# Recognition of DprA-like DNA processing chain A by a nanobody

Target, DprA-like DNA processing chain A from Actinomycetes: MPNPIPAEAASPYRILVTGSRSWTDWVTVWTALEDAIEQAHAQGYARYVVVHGGAKGADELAAKFCEDQAGWYSDYGNQTLTEECHPADWGAPCRPTCRHGYKIRADRTQYCPTAGVYRNQAMVDLGADLCLAFQVGNSKGTADCIRRAEKAGIPVRRYQPLRAALPERTDHA

Starting nanobody (numbered sequentially, not by an antibody scheme): DVQLQESGGGLVQAGGSLRLSCAASGSTDSIYSRGWWRQAPGKEREFVARIFVSGRTVLADSVKGRFTISIDSAENTLALQMNRLKPEDTAVYYCFADRGVDYWGQGTQVTVSS

A model of the two together, with the target as the first chain:
Amino acid sequence: MPNPIPAEAASPYRILVTGSRSWTDWVTVWTALEDAIEQAHAQGYARYVVVHGGAKGADELAAKFCEDQAGWYSDYGNQTLTEECHPADWGAPCRPTCRHGYKIRADRTQYCPTAGVYRNQAMVDLGADLCLAFQVGNSKGTADCIRRAEKAGIPVRRYQPLRAALPERTDHA
Amino acid sequence: DVQLQESGGGLVQAGGSLRLSCAASGSTDSIYSRGWWRQAPGKEREFVARIFVSGRTVLADSVKGRFTISIDSAENTLALQMNRLKPEDTAVYYCFADRGVDYWGQGTQVTVSS
Repeated sequence: MPNPIPAEAASPYRILVTGSRSWTDWVTVWTALEDAIEQAHAQGYARYVVVHGGAKGADELAAKFCEDQAGWYSDYGNQTLTEECHPADWGAPCRPTCRHGYKIRADRTQYCPTAGVYRNQAMVDLGADLCLAFQVGNSKGTADCIRRAEKAGIPVRRYQPLRAALPERTDHA
Repeated sequence: DVQLQESGGGLVQAGGSLRLSCAASGSTDSIYSRGWWRQAPGKEREFVARIFVSGRTVLADSVKGRFTISIDSAENTLALQMNRLKPEDTAVYYCFADRGVDYWGQGTQVTVSS
């Protein structure tokens, strides 16, 4: 065979993670990621990027997966697992199109509640092959990211925690 | 806060079989994966086998077709069935559990005589 693997096989498989800040069921997050990577591997991928917003909860658990498990892929699988973090700029001034004012956290710092929406759209615009969604209750940030991923044609897999989580705090997740 | 205890090691002739067990106690209700590593004298620790909470397994190339990893859920016990043993399988075998932080057993000696 004279030619290298086709370009799509050499490109990383991108997994977008979105989820509630109150999500604590790390086993479900890690299992969902492992299942997605195994499926991508079966399709010919060897490089995987976990894309997330750097929030507490599901995002943090996905980041920990990458930190703890990347060595298994590189050392024993001839594969590469990396993380791509996109935190929201909550401290940035509200943009002119923002229809709300700033809000105040319990620690009295100010934030723009739309910053999460801007971050979600930016992540979706970078593209993903799959979105894994870990939503607790009516998490607005997670629901927003799901809608943007679906509009962009990104397949979305939704998960429920193995046991009930406490209701999410409503400050911007 | 997970305790792991290996058993089943010993001396066996080449071509023989052994079954290692690893009993887990303590906070075992969120273990993502379990498995076995081994270390021969003068060599680096070598991965042997891993089983995920989903039931999927991964084995090192050197043991595929000869070793099988399983969990006995009734006893919360990890097992490694080792068949067609070779002298190069001689090592201390360590059980591990991944609960977000790795836990390790004390090891059990397996010696395969030629």

All structures and effects on binding described here were computed, not measured.

## The binder's CDR loops

The first design, Y32H/D98Y, had lower predicted affinity than the starting nanobody. It shrank an aromatic ring in CDR1 and replaced an acid with a ring in CDR3. Neither molecule could be placed reliably on the target, so contacts could not explain the difference.

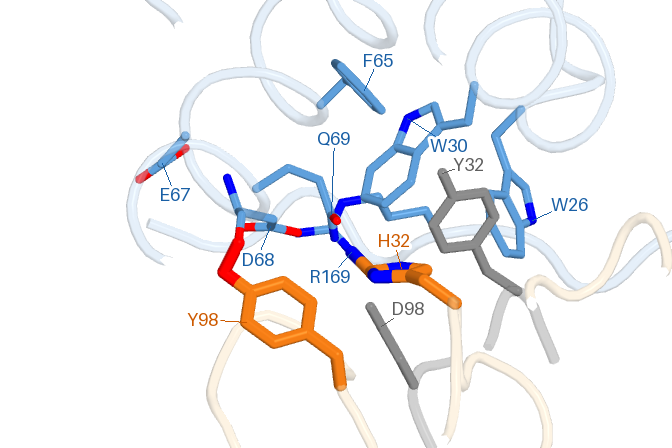
Y32H/D98Y near target Trp26, Trp30 and Asp68, with old side chains gray, new ones orange and target residues blue. These views use one predicted model apiece and draw its polar contacts as dashes; the text follows the consensus of the predictions, so the two can differ.

Y32W/D98I was predicted to weaken binding. A larger ring and a branched hydrocarbon at the same two positions left the binding mode unresolved.

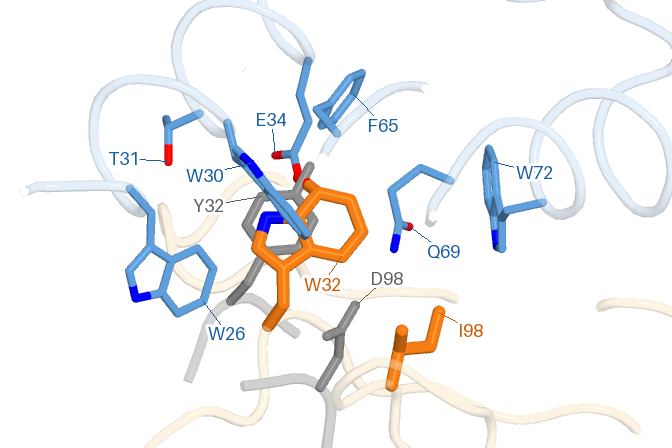
Y32W/D98I with target Trp26, Trp30 and Phe65.

With R56V/D98K, predicted affinity decreased. CDR2 lost a positive charge and CDR3 gained one in place of an acid, but no dependable pose emerged.

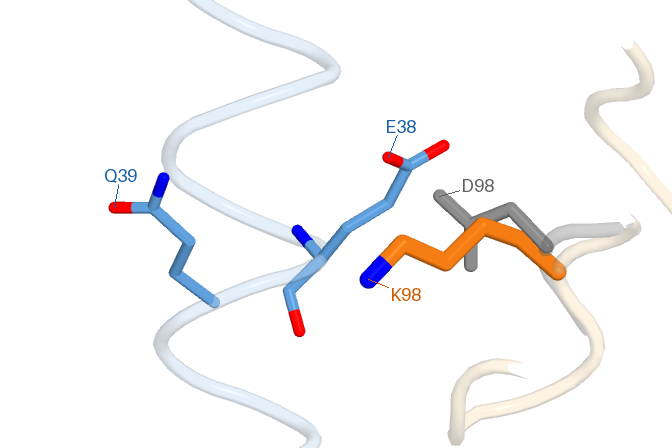
D98K near target Glu38 and Gln39, with the old binder overlaid on the new pose.

The predicted effect of Y32M/R50H was negative. A flexible thioether replaced the CDR1 ring and an imidazole replaced a CDR2 arginine, with no trustworthy contacts to interpret.

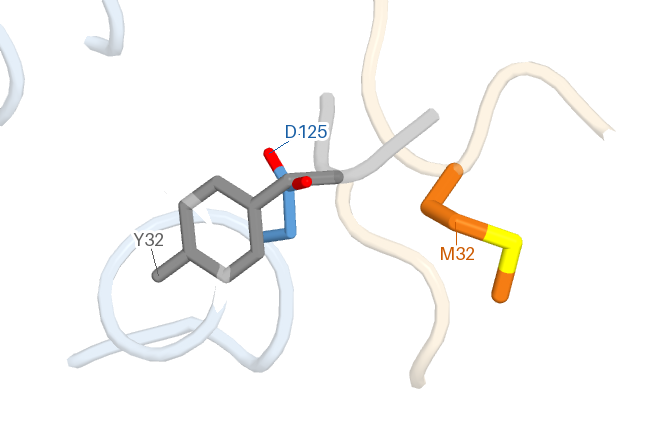
Y32M near target Asp125, with the old binder overlaid on the new pose.

S30E/G100K lowered predicted affinity. It put long, oppositely charged side chains at small residues in CDR1 and CDR3, and the nanobody's placement stayed uncertain.

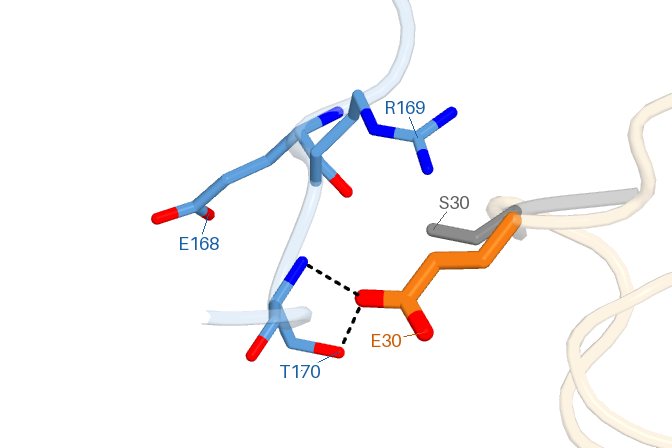
S30E near target Glu168, Arg169 and Thr170, with the old binder overlaid on the new pose.

For F52W/G100Y, predicted affinity was lower than the incumbent's. Extra aromatic surface in CDR2 and CDR3 can favor burial, but here it found no well-defined site.

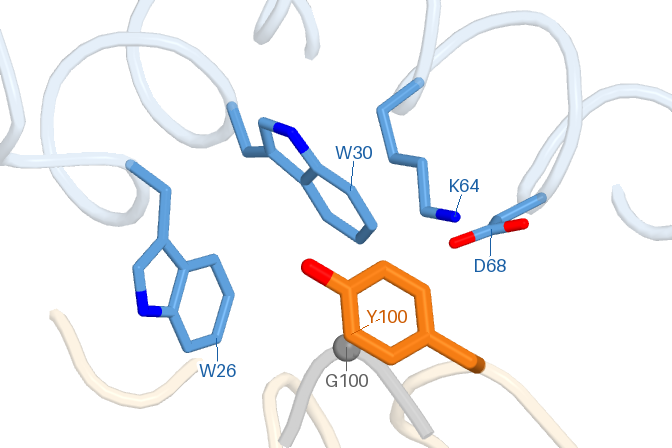
G100Y with target Trp26, Trp30, Lys64 and Asp68.

R50N/F96M was predicted to weaken binding. Removing a charge from CDR2 and a ring from the base of CDR3 gave another ambiguous complex.

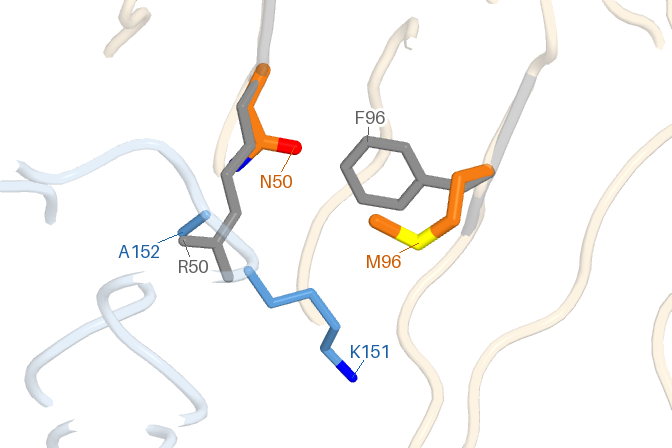
R50N/F96M near target Lys151 and Ala152, with the old binder overlaid on the new pose.

Predicted affinity decreased with D29Y/S30W. Two adjacent polar residues in CDR1 became bulky aromatics without establishing a credible interface.

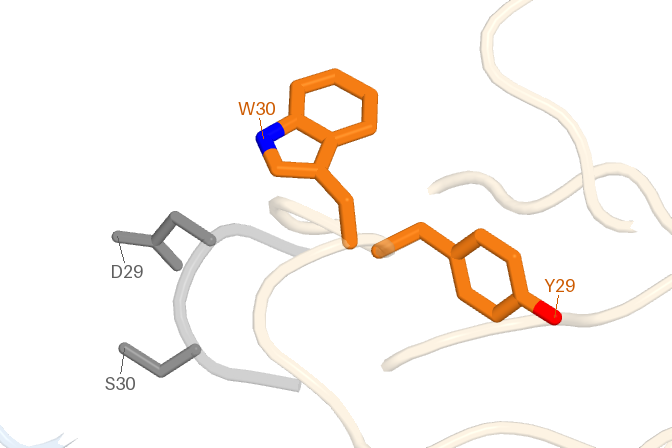
D29Y/S30W, with the old binder overlaid on the new pose and no target residue near enough to draw.

V53I/R99A had a negative predicted effect. It lengthened a hydrophobic side chain in CDR2 and truncated an arginine in CDR3, and the cause of the loss was again unclear. The starting nanobody remained the incumbent.

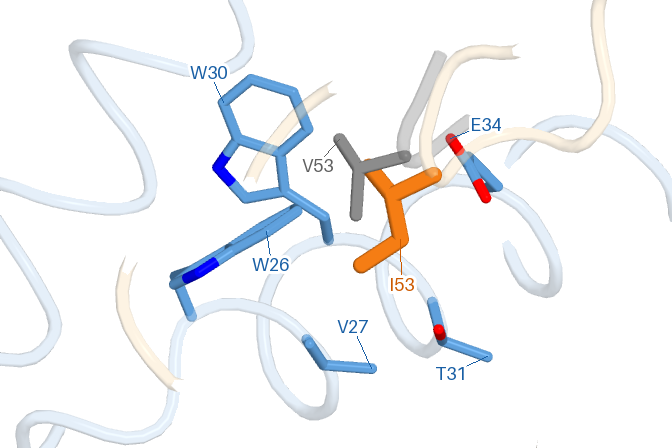
V53I near target Trp26, Trp30 and Glu34, with the old binder overlaid on the new pose.

## CDR1 and CDR3 at the target's helices

With Y32F/D98N, predicted affinity increased greatly, and this design became the incumbent. A well-defined complex appeared where there had been none. Binder Phe32 lay against Trp26, Trp30 and Glu34 on a helical surface of the target, while binder Asn98 formed a hydrogen bond to target Asp68.

Both mutations made chemical sense. Phenylalanine keeps tyrosine's ring without the hydroxyl, which can be costly to bury. Asparagine is about the size of aspartate but can donate a hydrogen bond to a carboxylate that aspartate would repel. Earlier replacements of Asp98 had also removed the acid, so charge removal alone seemed insufficient. Because the two mutations arrived together, neither could claim the gain.

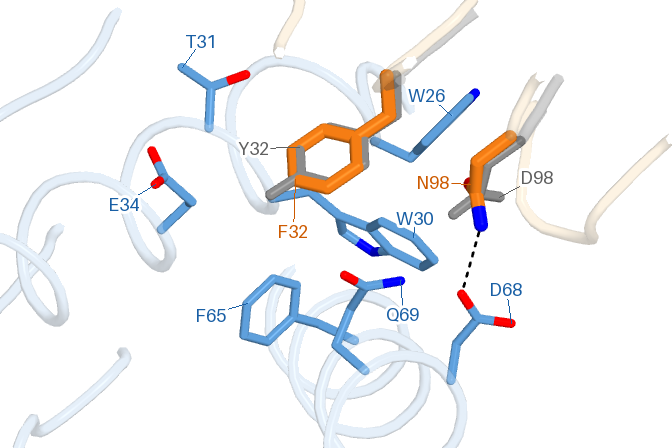
Y32F/D98N with target Trp26, Trp30, Glu34, Phe65 and Asp68.

S30R/F96I was predicted to strengthen binding, and both mutations were carried forward. Binder Ser30 had rested against target Trp26. In a shifted pose, the longer Arg30 formed a salt bridge with target Asp25 and lay along Val27 and Leu162, while binder Phe32 also reached target Phe65. Binder position 96 made no lasting target contact as either phenylalanine or isoleucine. The new ion pair was a plausible contributor, although an indirect effect of Ile96 on CDR3 could not be excluded.

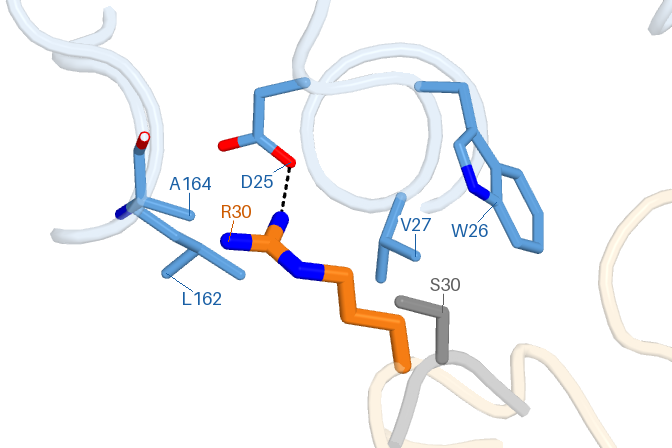
S30R with target Asp25, Trp26, Val27 and Leu162.

## Binder position 30 and the neighboring loops

R30A/R56G sharply decreased predicted affinity. In the incumbent, binder Arg30 had paired with target Asp25, and Arg56 in CDR2 had paired with target Glu34 while lying against Glu38. Alanine and glycine offered neither the charge nor the reach, and the pose became uncertain. Losing two salt bridges to an acidic surface was a likely cause, but their shares could not be separated.

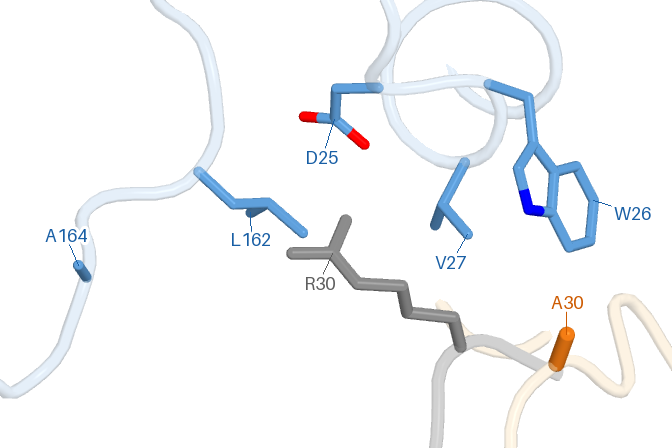
R30A with target Asp25, Val27 and Leu162.

Predicted affinity was far lower for R30Q/F32L, which also lacked a reliable pose. Glutamine could not reproduce the ion pair with target Asp25. Leucine remained hydrophobic but lacked the flat ring that had met target Trp26, Trp30, Glu34 and Phe65. This aromatic cluster may need shape as well as hydrophobicity, though either mutation could have been responsible.

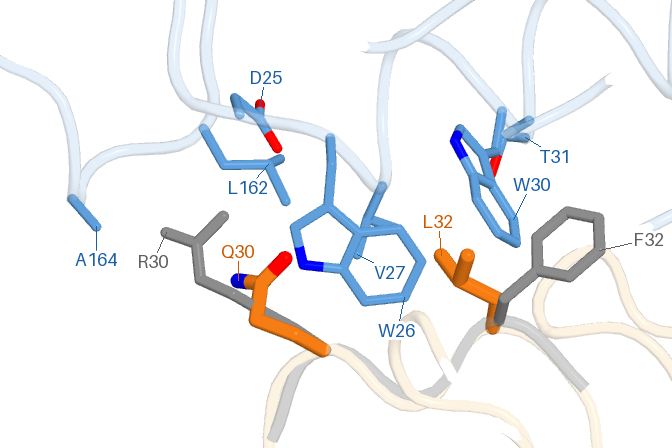
R30Q/F32L overlaid on the incumbent's pose, with target Asp25, Trp26, Val27 and Trp30.

The predicted effect of R30N/F52L was strongly negative. The binder gave up the charge of Arg30 and the ring of Phe52, which had extended from CDR2 onto target Glu34 and Trp72. No defined complex survived. Leucine may have covered the tryptophan less well, but this design alone could not separate that from the loss at position 30.

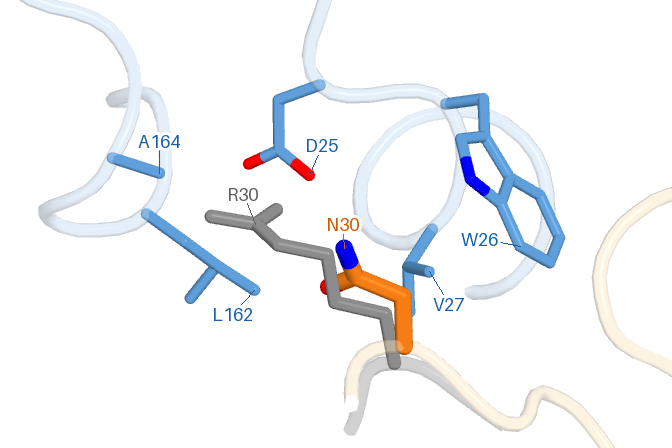
R30N overlaid on the incumbent's pose, with target Asp25, Val27 and Leu162.

R30N/R99F increased predicted affinity and became the incumbent. Binder Asn30 rested against target Trp26 in place of the arginine's contacts with Asp25, Val27 and Leu162. Phe99 in CDR3, like Arg99 before it, only grazed target Trp26, while binder Phe32 gained a contact with target Gln69. These contacts did not fully explain the improvement, which may have reflected a subtle reseating of the loops.

The salt bridge to target Asp25 was therefore dispensable, at least alongside Phe99. That cast suspicion on the mutations at binder positions 56, 32 and 52 in the three preceding designs, especially F52L, which had also accompanied R30N. Compensation by Phe99 remained possible.

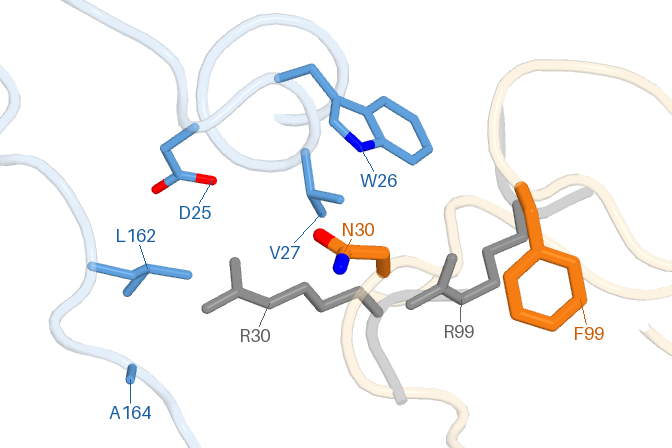
R30N/R99F with target Asp25, Trp26, Val27 and Leu162.

## Binder contacts around target Gln69

R50K/L59G was predicted to weaken binding greatly. Binder Arg50 in CDR2 had hydrogen-bonded to target Gln69 and lain against Trp72. The nanobody now adopted a different pose, with Lys50 touching target Thr31 and forming a salt bridge with Glu34. Lysine kept the charge but lacked the planar guanidinium group, which suits both hydrogen bonding and contact with an indole ring. Binder position 59 had no persistent target contact before or after, although glycine may have loosened the backbone. A new salt bridge was thus no guarantee of a better interface.

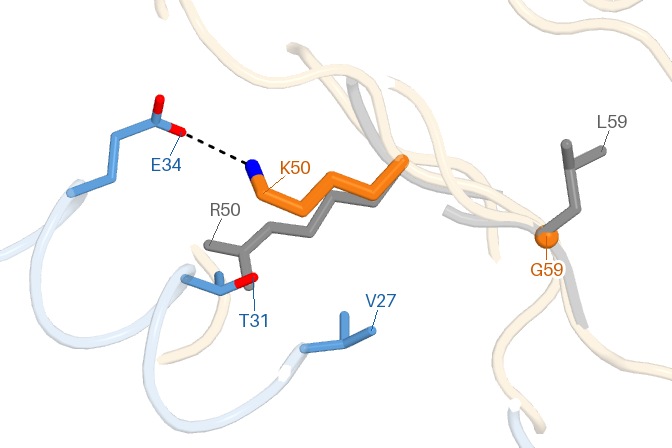
R50K/L59G near target Val27, Thr31 and Glu34, with the old binder overlaid on the new pose.

With F32H/N98S, predicted affinity decreased steeply and the pose was no longer reliable. Binder Phe32 had contacted target Trp26, Trp30, Glu34, Phe65 and Gln69, and Asn98 had hydrogen-bonded to target Asp68. Histidine was probably too polar for that largely aromatic site, and serine may have been too short to reach the acid. Their individual effects were unresolved.

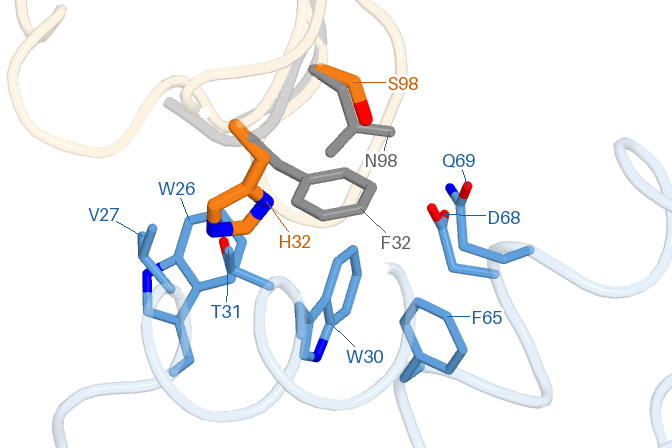
F32H/N98S overlaid on the incumbent's pose, with target Trp26, Trp30, Phe65, Asp68 and Gln69.

## The whole interface

The best design was the one produced by R30N/R99F. It differed from the start by S30N/Y32F/F96I/D98N/R99F, had a well-defined modelled interface, and had far higher predicted affinity.

Final nanobody: DVQLQESGGGLVQAGGSLRLSCAASGSTDNIFSRGWWRQAPGKEREFVARIFVSGRTVLADSVKGRFTISIDSAENTLALQMNRLKPEDTAVYYCIANFGVDYWGQGTQVTVSS

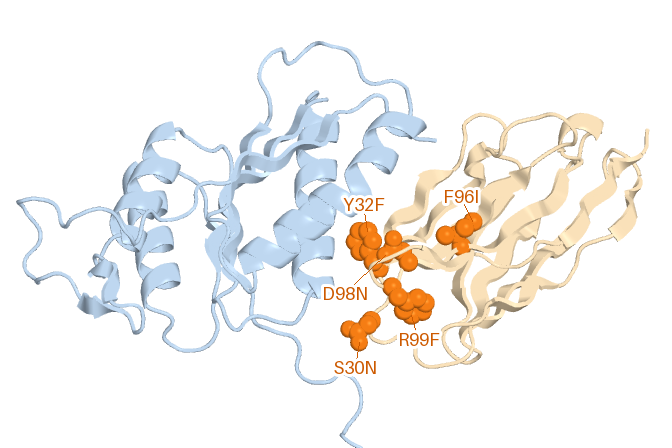
The final complex, with the target pale blue, the binder pale orange and side chains that differ from the start as orange spheres.

The predictions favored a binder that covered the target's helical aromatic residues and complemented the acids beside them. At binder position 32 they favored phenylalanine, set against target Trp26, Trp30 and Phe65, together with a neutral amide at 98 bonded to target Asp68. A second aromatic patch, target Trp72 and Tyr76, was covered by binder Phe52 and the framework residues Trp37, Phe47 and Val58, of which only Phe52 was varied. Arginine suited binder position 50, between target Gln69 and Trp72, and position 56, where it formed salt bridges with target Glu34 and Asp35.

Binder position 30 was more permissive, with serine, arginine and asparagine all appearing in defined complexes. Ile96 and Phe99 accompanied predicted gains without a clear role in contact. The predictions argued against replacing Phe32 or Phe52 with leucine, putting a polar ring at 32, shortening Asn98, stripping Arg56 or treating lysine as equivalent to Arg50. Every design changed two residues, so each of these preferences remained an inference.